Antibody Fv variants against a muconolactone isomerase domain protein

The target is a muconolactone isomerase domain-containing protein, or possibly one domain of it.

Target sequence: MTRSNPTMLYLLDFQVEYGPDMTQKDLFSVWSKEAEAALNAKKAGVVVDLWKCVGERRVIAIVNVESPDILDQILFSLPIMKAMGQYVNVKVTSLRRYEDFANDVNQWLT

Starting Fv: VH: EVQLVQSGAEVKKPGESLKISCKGSGYGFTEYWIGWVRQMPGKGLEWMGLIAPRPGNTEYSPSFQGQVTISADKSITTAYLQWSSLKASDTAMYYCARGDFLHPFRYDSWGQGTLVTVSS VL: DIVMTQTPLSSPVTLGQPASISCRSSQSFDGPGADLNFSWLQQRPGQPPRLLIYEISNRFSGVPDRFSGSGAGTDFTLKISRVEAEDVGVYYCMQSLQPPATFGGGTKVEIK

Computed backbone of the complex, before any changes:
Amino acid sequence: MTRSNPTMLYLLDFQVEYGPDMTQKDLFSVWSKEAEAALNAKKAGVVVDLWKCVGERRVIAIVNVESPDILDQILFSLPIMKAMGQYVNVKVTSLRRYEDFANDVNQWLT
Amino acid sequence: EVQLVQSGAEVKKPGESLKISCKGSGYGFTEYWIGWVRQMPGKGLEWMGLIAPRPGNTEYSPSFQGQVTISADKSITTAYLQWSSLKASDTAMYYCARGDFLHPFRYDSWGQGTLVTVSS
Amino acid sequence: DIVMTQTPLSSPVTLGQPASISCRSSQSFDGPGADLNFSWLQQRPGQPPRLLIYEISNRFSGVPDRFSGSGAGTDFTLKISRVEAEDVGVYYCMQSLQPPATFGGGTKVEIK
């Protein structure tokens, strides 16, 4: 099995709020640009998958990138973060594959 | 620094196969798209297609669908453009360019070009 | 396919004078996110193209502020406020609004 560079998994949790005097049309104008970029990132394999949380201005994504430095560069480059970043909260959780953790547990017991 | 280094000039005869390369360095290769652009002698630019190296997904211009194959080997950070049977009309300069994974057509870095000459 | 029509085909300019390049699209760039899909490229003699302007009006990194882009709908303009010798080359507009991506035919800027 051939892989390029090692990559790291992250859970991203975006909470989007309206800015002052921002209408839904204004927000959706920005979000339309964000959605195009996010779907391109999914096609590129950088976003593993993502979901709009039903009834909330919230998006959950799993991303697979080479480093936390690259992850921050991506976050700074997102259309929604450039346009209205102060109204977007992003929680970042670093992930491990469960299989790797299970293997560590077994090795620790030996 | 970001670099896209293409393989050298080629002189070929009609009916021969050819595979030209574009090696990326100085960036996360699997975080970017690679596009291919043709420029026929004295003419403008034509978009040929692109690849996302991580999954290997490709998209082609209809004018080039079935005429060329775009591929990548992410283990050596290299994209390829290949013909199974060259025609004289394939004589052109071929550029690779990288597109940000968020904006695949924002070609922010370009290779130096590979001149392909096809003549009998 | 979307046709991008550039005028003029050739723009000879005196050094230090402005230049203006037009690009007209066969389809309107309407709706949210459409501006993501319009760029200007520069190709100096004997060099590969380079990104000049993205999203209609944003200068790419390292592009001097004498370059500016504007437009909406079907009509887009690239302006060079004071042409310098290094600005000689061919300029292309590019659309990615609808597959396949297409370029304008190019506008040659040259010093007279």

Numbering runs sequentially along each chain. Binder residues carry VH or VL, and residues without a chain label belong to the target. The site is largely helical, covering S29 to A44, the loop residues G45 and V46, and a second stretch from N64 to P79. Every structure and every change in binding here is computed, not measured.

Variant 1. The mutation is T to S at VH position 30, in CDR-H1. It seems from the prediction that this variant binds about as strongly as the starting design. Threonine only grazes A44 and E66, and serine grazes A44 alone, so the lost methyl group probably contributes little. Elsewhere, VL N37 gains a hydrogen bond to E36. The starting design remains the running best.

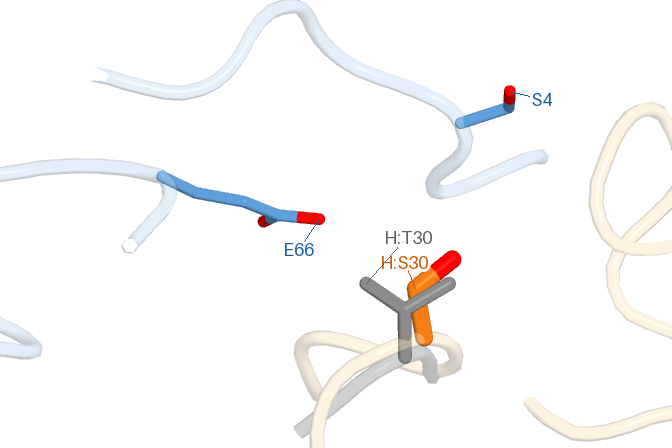
T to S at VH position 30 near target S4 and E66, with the old side chain gray, the new one orange and target residues blue. Each close-up shows one of several predicted models, with close polar atoms joined by dashes; a bond that most other predictions lack is treated as absent in the text.

Variant 2. R to S at VH position 54, in CDR-H2, gives a variant that probably binds worse, by the calculation. Arginine lies against G45 and hydrogen bonds to the backbone of G45 and N64. Serine cannot be placed reliably, so its contacts are unknown, but it is plausibly too short to reach those backbone groups. Arginine stays.

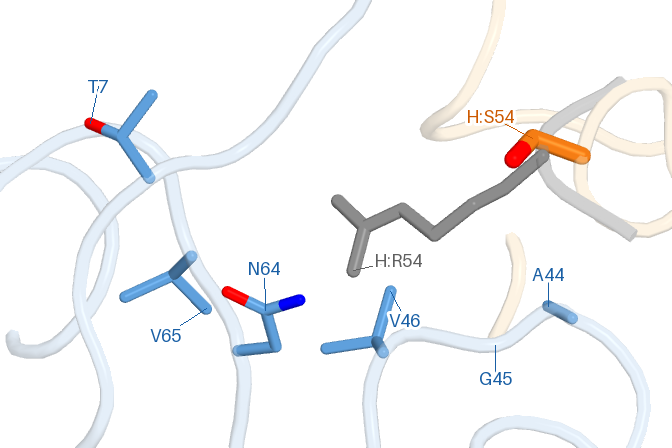
R to S at VH position 54, with target A44, G45, V46, N64 and V65.

Variant 3. The mutation is P to Q at VL position 32, in CDR-L1. All told, the variant is predicted to bind much like the running best. Proline rests on S29 and S32, and its backbone hydrogen bonds to S32. Glutamine keeps only the S29 contact, which suggests that the links from this position to S32 are dispensable. The mutation is not kept.

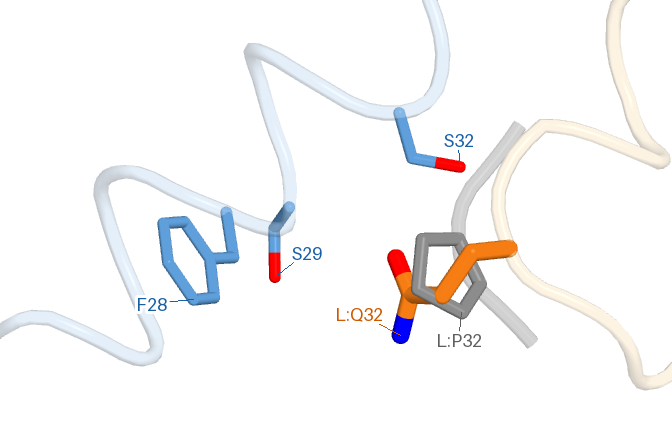
P to Q at VL position 32, with target F28, S29 and S32.

Variant 4. After P to V at VH position 104, in CDR-H3, the computed affinity is lower. Proline sits against N40, while the placement of valine is uncertain. Proline's ring restricts the backbone, so a loss of loop shape is a possible cause, though the contacts cannot confirm it. Proline stays.

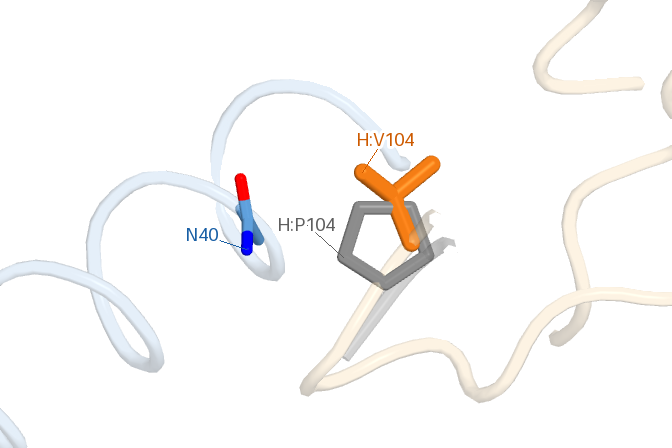
P to V at VH position 104, beside target N40.

Variant 5. E to Y at VH position 31, in CDR-H1, is expected to raise affinity greatly. Glutamate contacts V46, E66 and I70 and hydrogen bonds to the E66 backbone, but holds its negative charge near that of E66. Tyrosine keeps these contacts and the hydrogen bond, and also reaches V65. The gain likely comes from removing the repulsion and laying an aromatic ring on a largely nonpolar patch. Elsewhere, VL N37 gains a hydrogen bond to E36 and VL P32 loses its bond to S32. This variant becomes the running best.

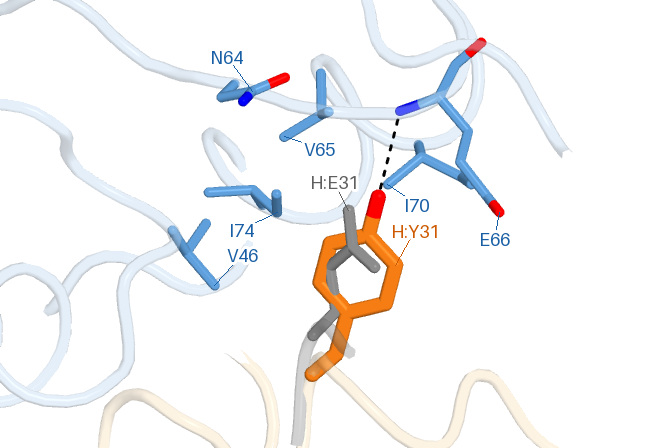
E to Y at VH position 31, with target V46, V65, E66, I70 and I74.

Variant 6. The mutation is N to E at VH position 57, in CDR-H2. In the model, it seems to bind about as strongly as the running best. Asparagine just brushes K43. Glutamate could in principle pair with that lysine, but it makes no lasting target contact, so a nearby opposite charge appears not to be enough. Asparagine stays.

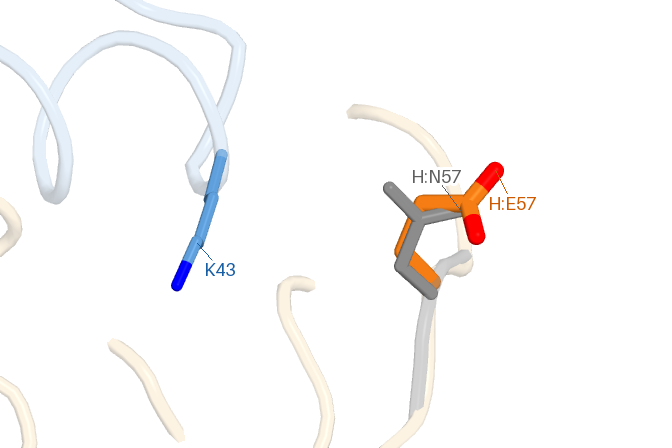
N to E at VH position 57, near target K43.

Variant 7. With G to A at VL position 33, in CDR-L1, the prediction is that the variant probably binds better. Glycine only skims S32, K33 and E36, whereas alanine settles against S32. The added methyl may fill a small gap or steady the loop. Either effect would have to outweigh two losses: the packing of VL P32 against S32, and the salt bridge from VL D35 to K33. The mutation joins VH Y31 in the running best.

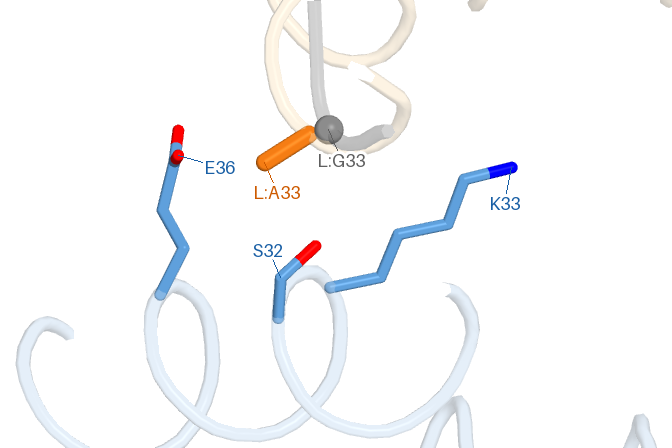
G to A at VL position 33, with target S32, K33 and E36.

Variant 8. The mutation is L to V at VH position 102, in CDR-H3. All told, the variant is predicted to bind more weakly. Leucine spans A37, S77 and L78. Valine retains A37 and the backbone hydrogen bond to N40 but loses S77 and L78, so side-chain length appears to matter. VH Y31 picks up I74 and the VL D35 salt bridge to K33 returns, without making up the difference. Leucine stays.

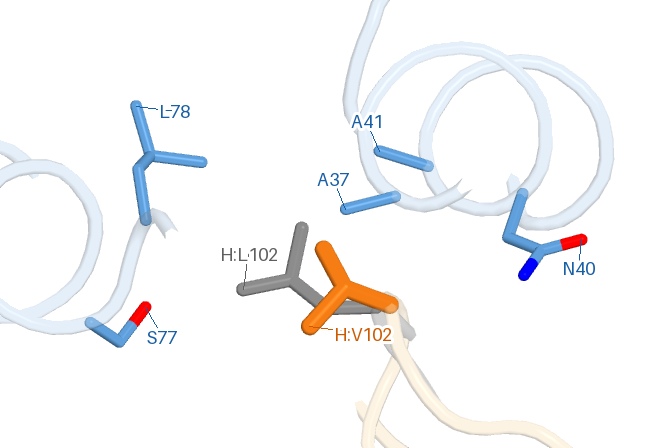
L to V at VH position 102, with target A37, N40, A41, S77 and L78.

Variant 9. After Y to I at VH position 31, the modelled affinity is lower. Isoleucine still meets V46 and I70 but gives up V65, E66 and the hydrogen bond to the E66 backbone. Nonpolar character alone therefore seems not to replace tyrosine's reach and hydroxyl group. E66 now takes a hydrogen bond from VH T30 and a salt bridge from VH R54, which loses contact with V46, while VH R106 comes near the like-charged K82. Tyrosine stays.

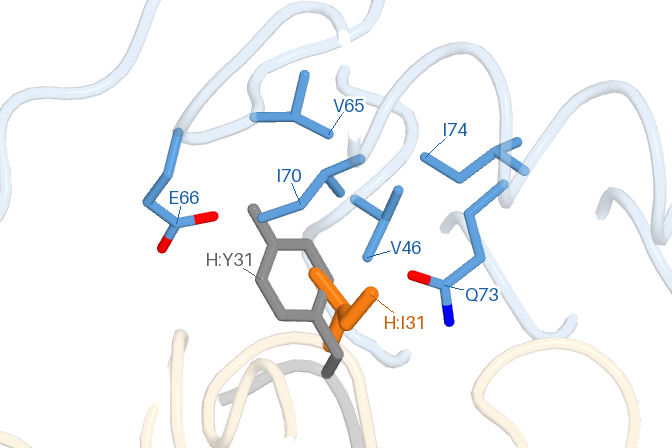
Y to I at VH position 31, with target V46, V65, E66 and I70.

Variant 10. Y to R at VH position 27, in CDR-H1, is expected to leave affinity roughly intact. Tyrosine has only marginal contact with M1, and arginine finds no stable partner on the target. The position appears to lie outside the working interface, and the running best is unchanged.

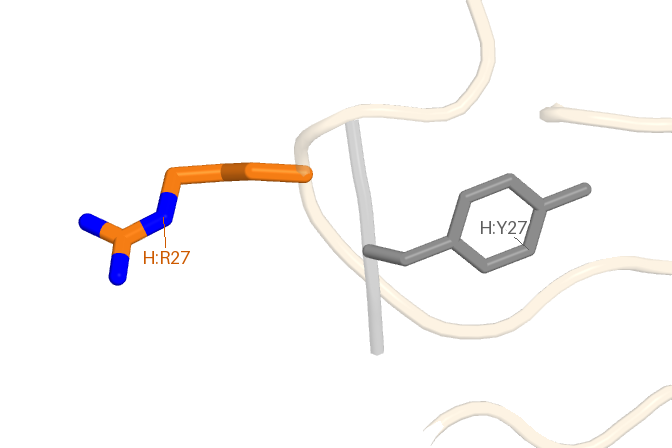
Y to R at VH position 27, with no target residue close enough to draw.

Variant 11. The mutation is A to R at VH position 52, in CDR-H2. It seems from the calculation that this variant binds less strongly than the running best. Alanine fits against A44. Arginine instead lies along K43, bringing positive charges together, and VH L102 loses its backbone hydrogen bond to N40. Bulk and repulsion probably outweigh the new contacts, which are VH W33 with N40, VH F101 with A44 and a salt bridge from VH R54 to E66. Alanine stays.

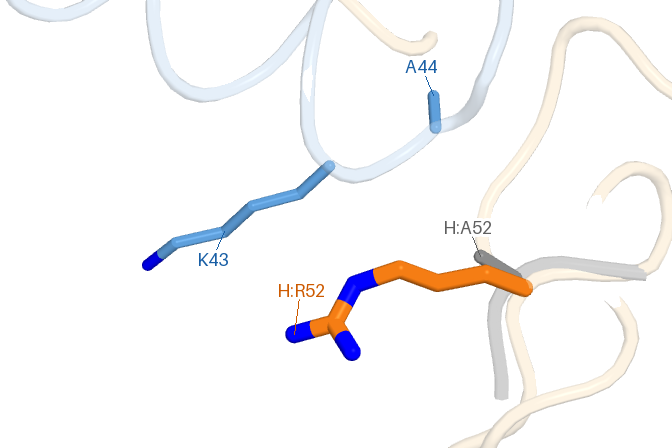
A to R at VH position 52, with target K43 and A44.

Variant 12. The variant with P to Q at VH position 104 probably binds worse, as modelled. Glutamine trades proline's packing against N40 for a hydrogen bond to K43, and VH E59 gains a salt bridge to the same lysine. Since both valine and glutamine fall short, proline's fit or backbone constraint likely matters more than added polar contacts. The mutation is dropped.

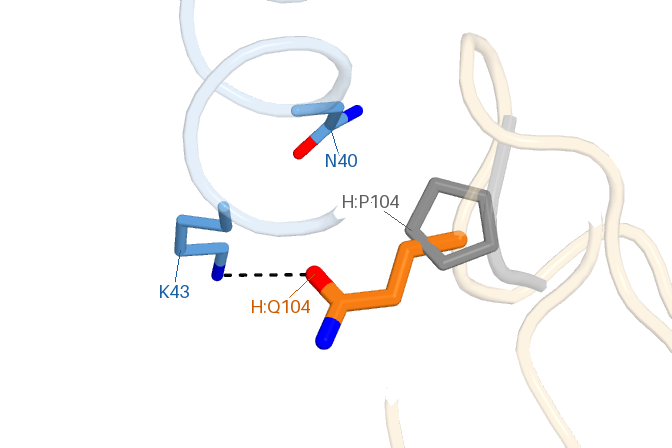
P to Q at VH position 104, with target N40 and K43.

Variant 13. The mutation is A to L at VH position 52. All told, the variant is predicted to bind far more weakly. Leucine touches A44 as alanine does, but VH R54 loses its contacts with G45 and V46 and its hydrogen bond to the N64 backbone. A new salt bridge from VL E55 to K33 does not compensate. Leucine is uncharged, so size is the likely problem it shares with arginine, and here it may push the loop off the target. Alanine stays.

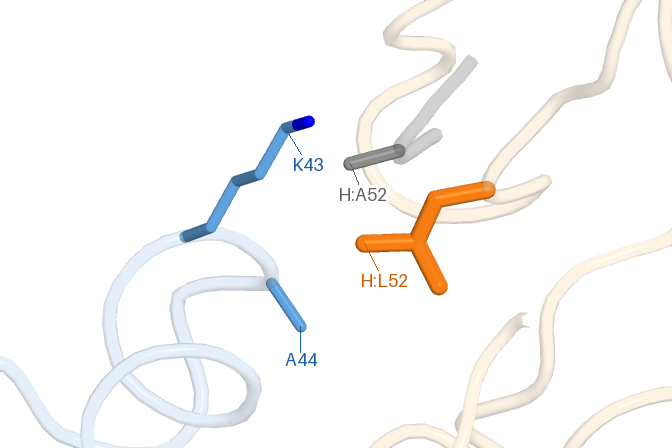
A to L at VH position 52, with target K43 and A44.

Variant 14. After F to L at VH position 101, in CDR-H3, the predicted affinity is higher. Both side chains contact A41, V46 and I74, and the backbone-to-backbone hydrogen bond with A41 is lost, so the local contacts do not explain the gain. Elsewhere, VH Y31 reaches I74 and VH W33 reaches N40, suggesting that the smaller leucine lets its neighbours settle closer. This variant becomes the running best.

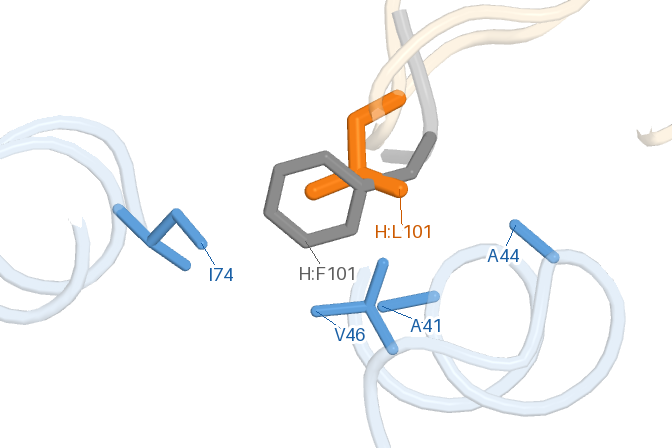
F to L at VH position 101, with target A41, A44, V46 and I74.

The overall best is variant 14, which carries E to Y at VH position 31, G to A at VL position 33 and F to L at VH position 101. It is predicted to bind far more strongly than the start, and its interface is modelled with confidence.

Final Fv: VH: EVQLVQSGAEVKKPGESLKISCKGSGYGFTYYWIGWVRQMPGKGLEWMGLIAPRPGNTEYSPSFQGQVTISADKSITTAYLQWSSLKASDTAMYYCARGDLLHPFRYDSWGQGTLVTVSS VL: DIVMTQTPLSSPVTLGQPASISCRSSQSFDGPAADLNFSWLQQRPGQPPRLLIYEISNRFSGVPDRFSGSGAGTDFTLKISRVEAEDVGVYYCMQSLQPPATFGGGTKVEIK

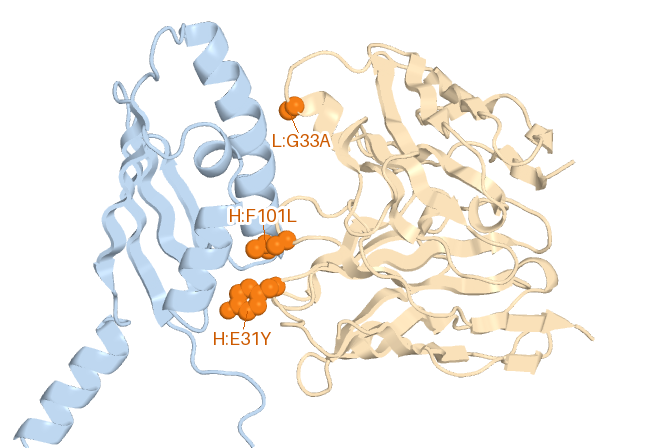
The whole final complex, with the target pale blue, the binder pale orange and the side chains that differ from the start as orange spheres.

Against this target, the predictions favor close coverage of the nonpolar surface formed by A37, A41, V46, I70, I74 and L78. That means tyrosine at VH 31, which also hydrogen bonds to E66, leucine over phenylalanine at VH 101, and leucine at VH 102 for its reach to S77 and L78. Around this core they favor a small alanine at VH 52 against A44, arginine at VH 54 to bond with the target backbone, proline at VH 104 against N40, and alanine over glycine at VL 33.

They disfavor bulk at VH 52, shorter side chains at VH 54 and VH 102, replacement of VH P104, and like charges facing E66 or K43. Added salt bridges do not rescue variants that give up close packing. The substitutions tried at VH 27, VH 30, VH 57 and VL 32 make little predicted difference.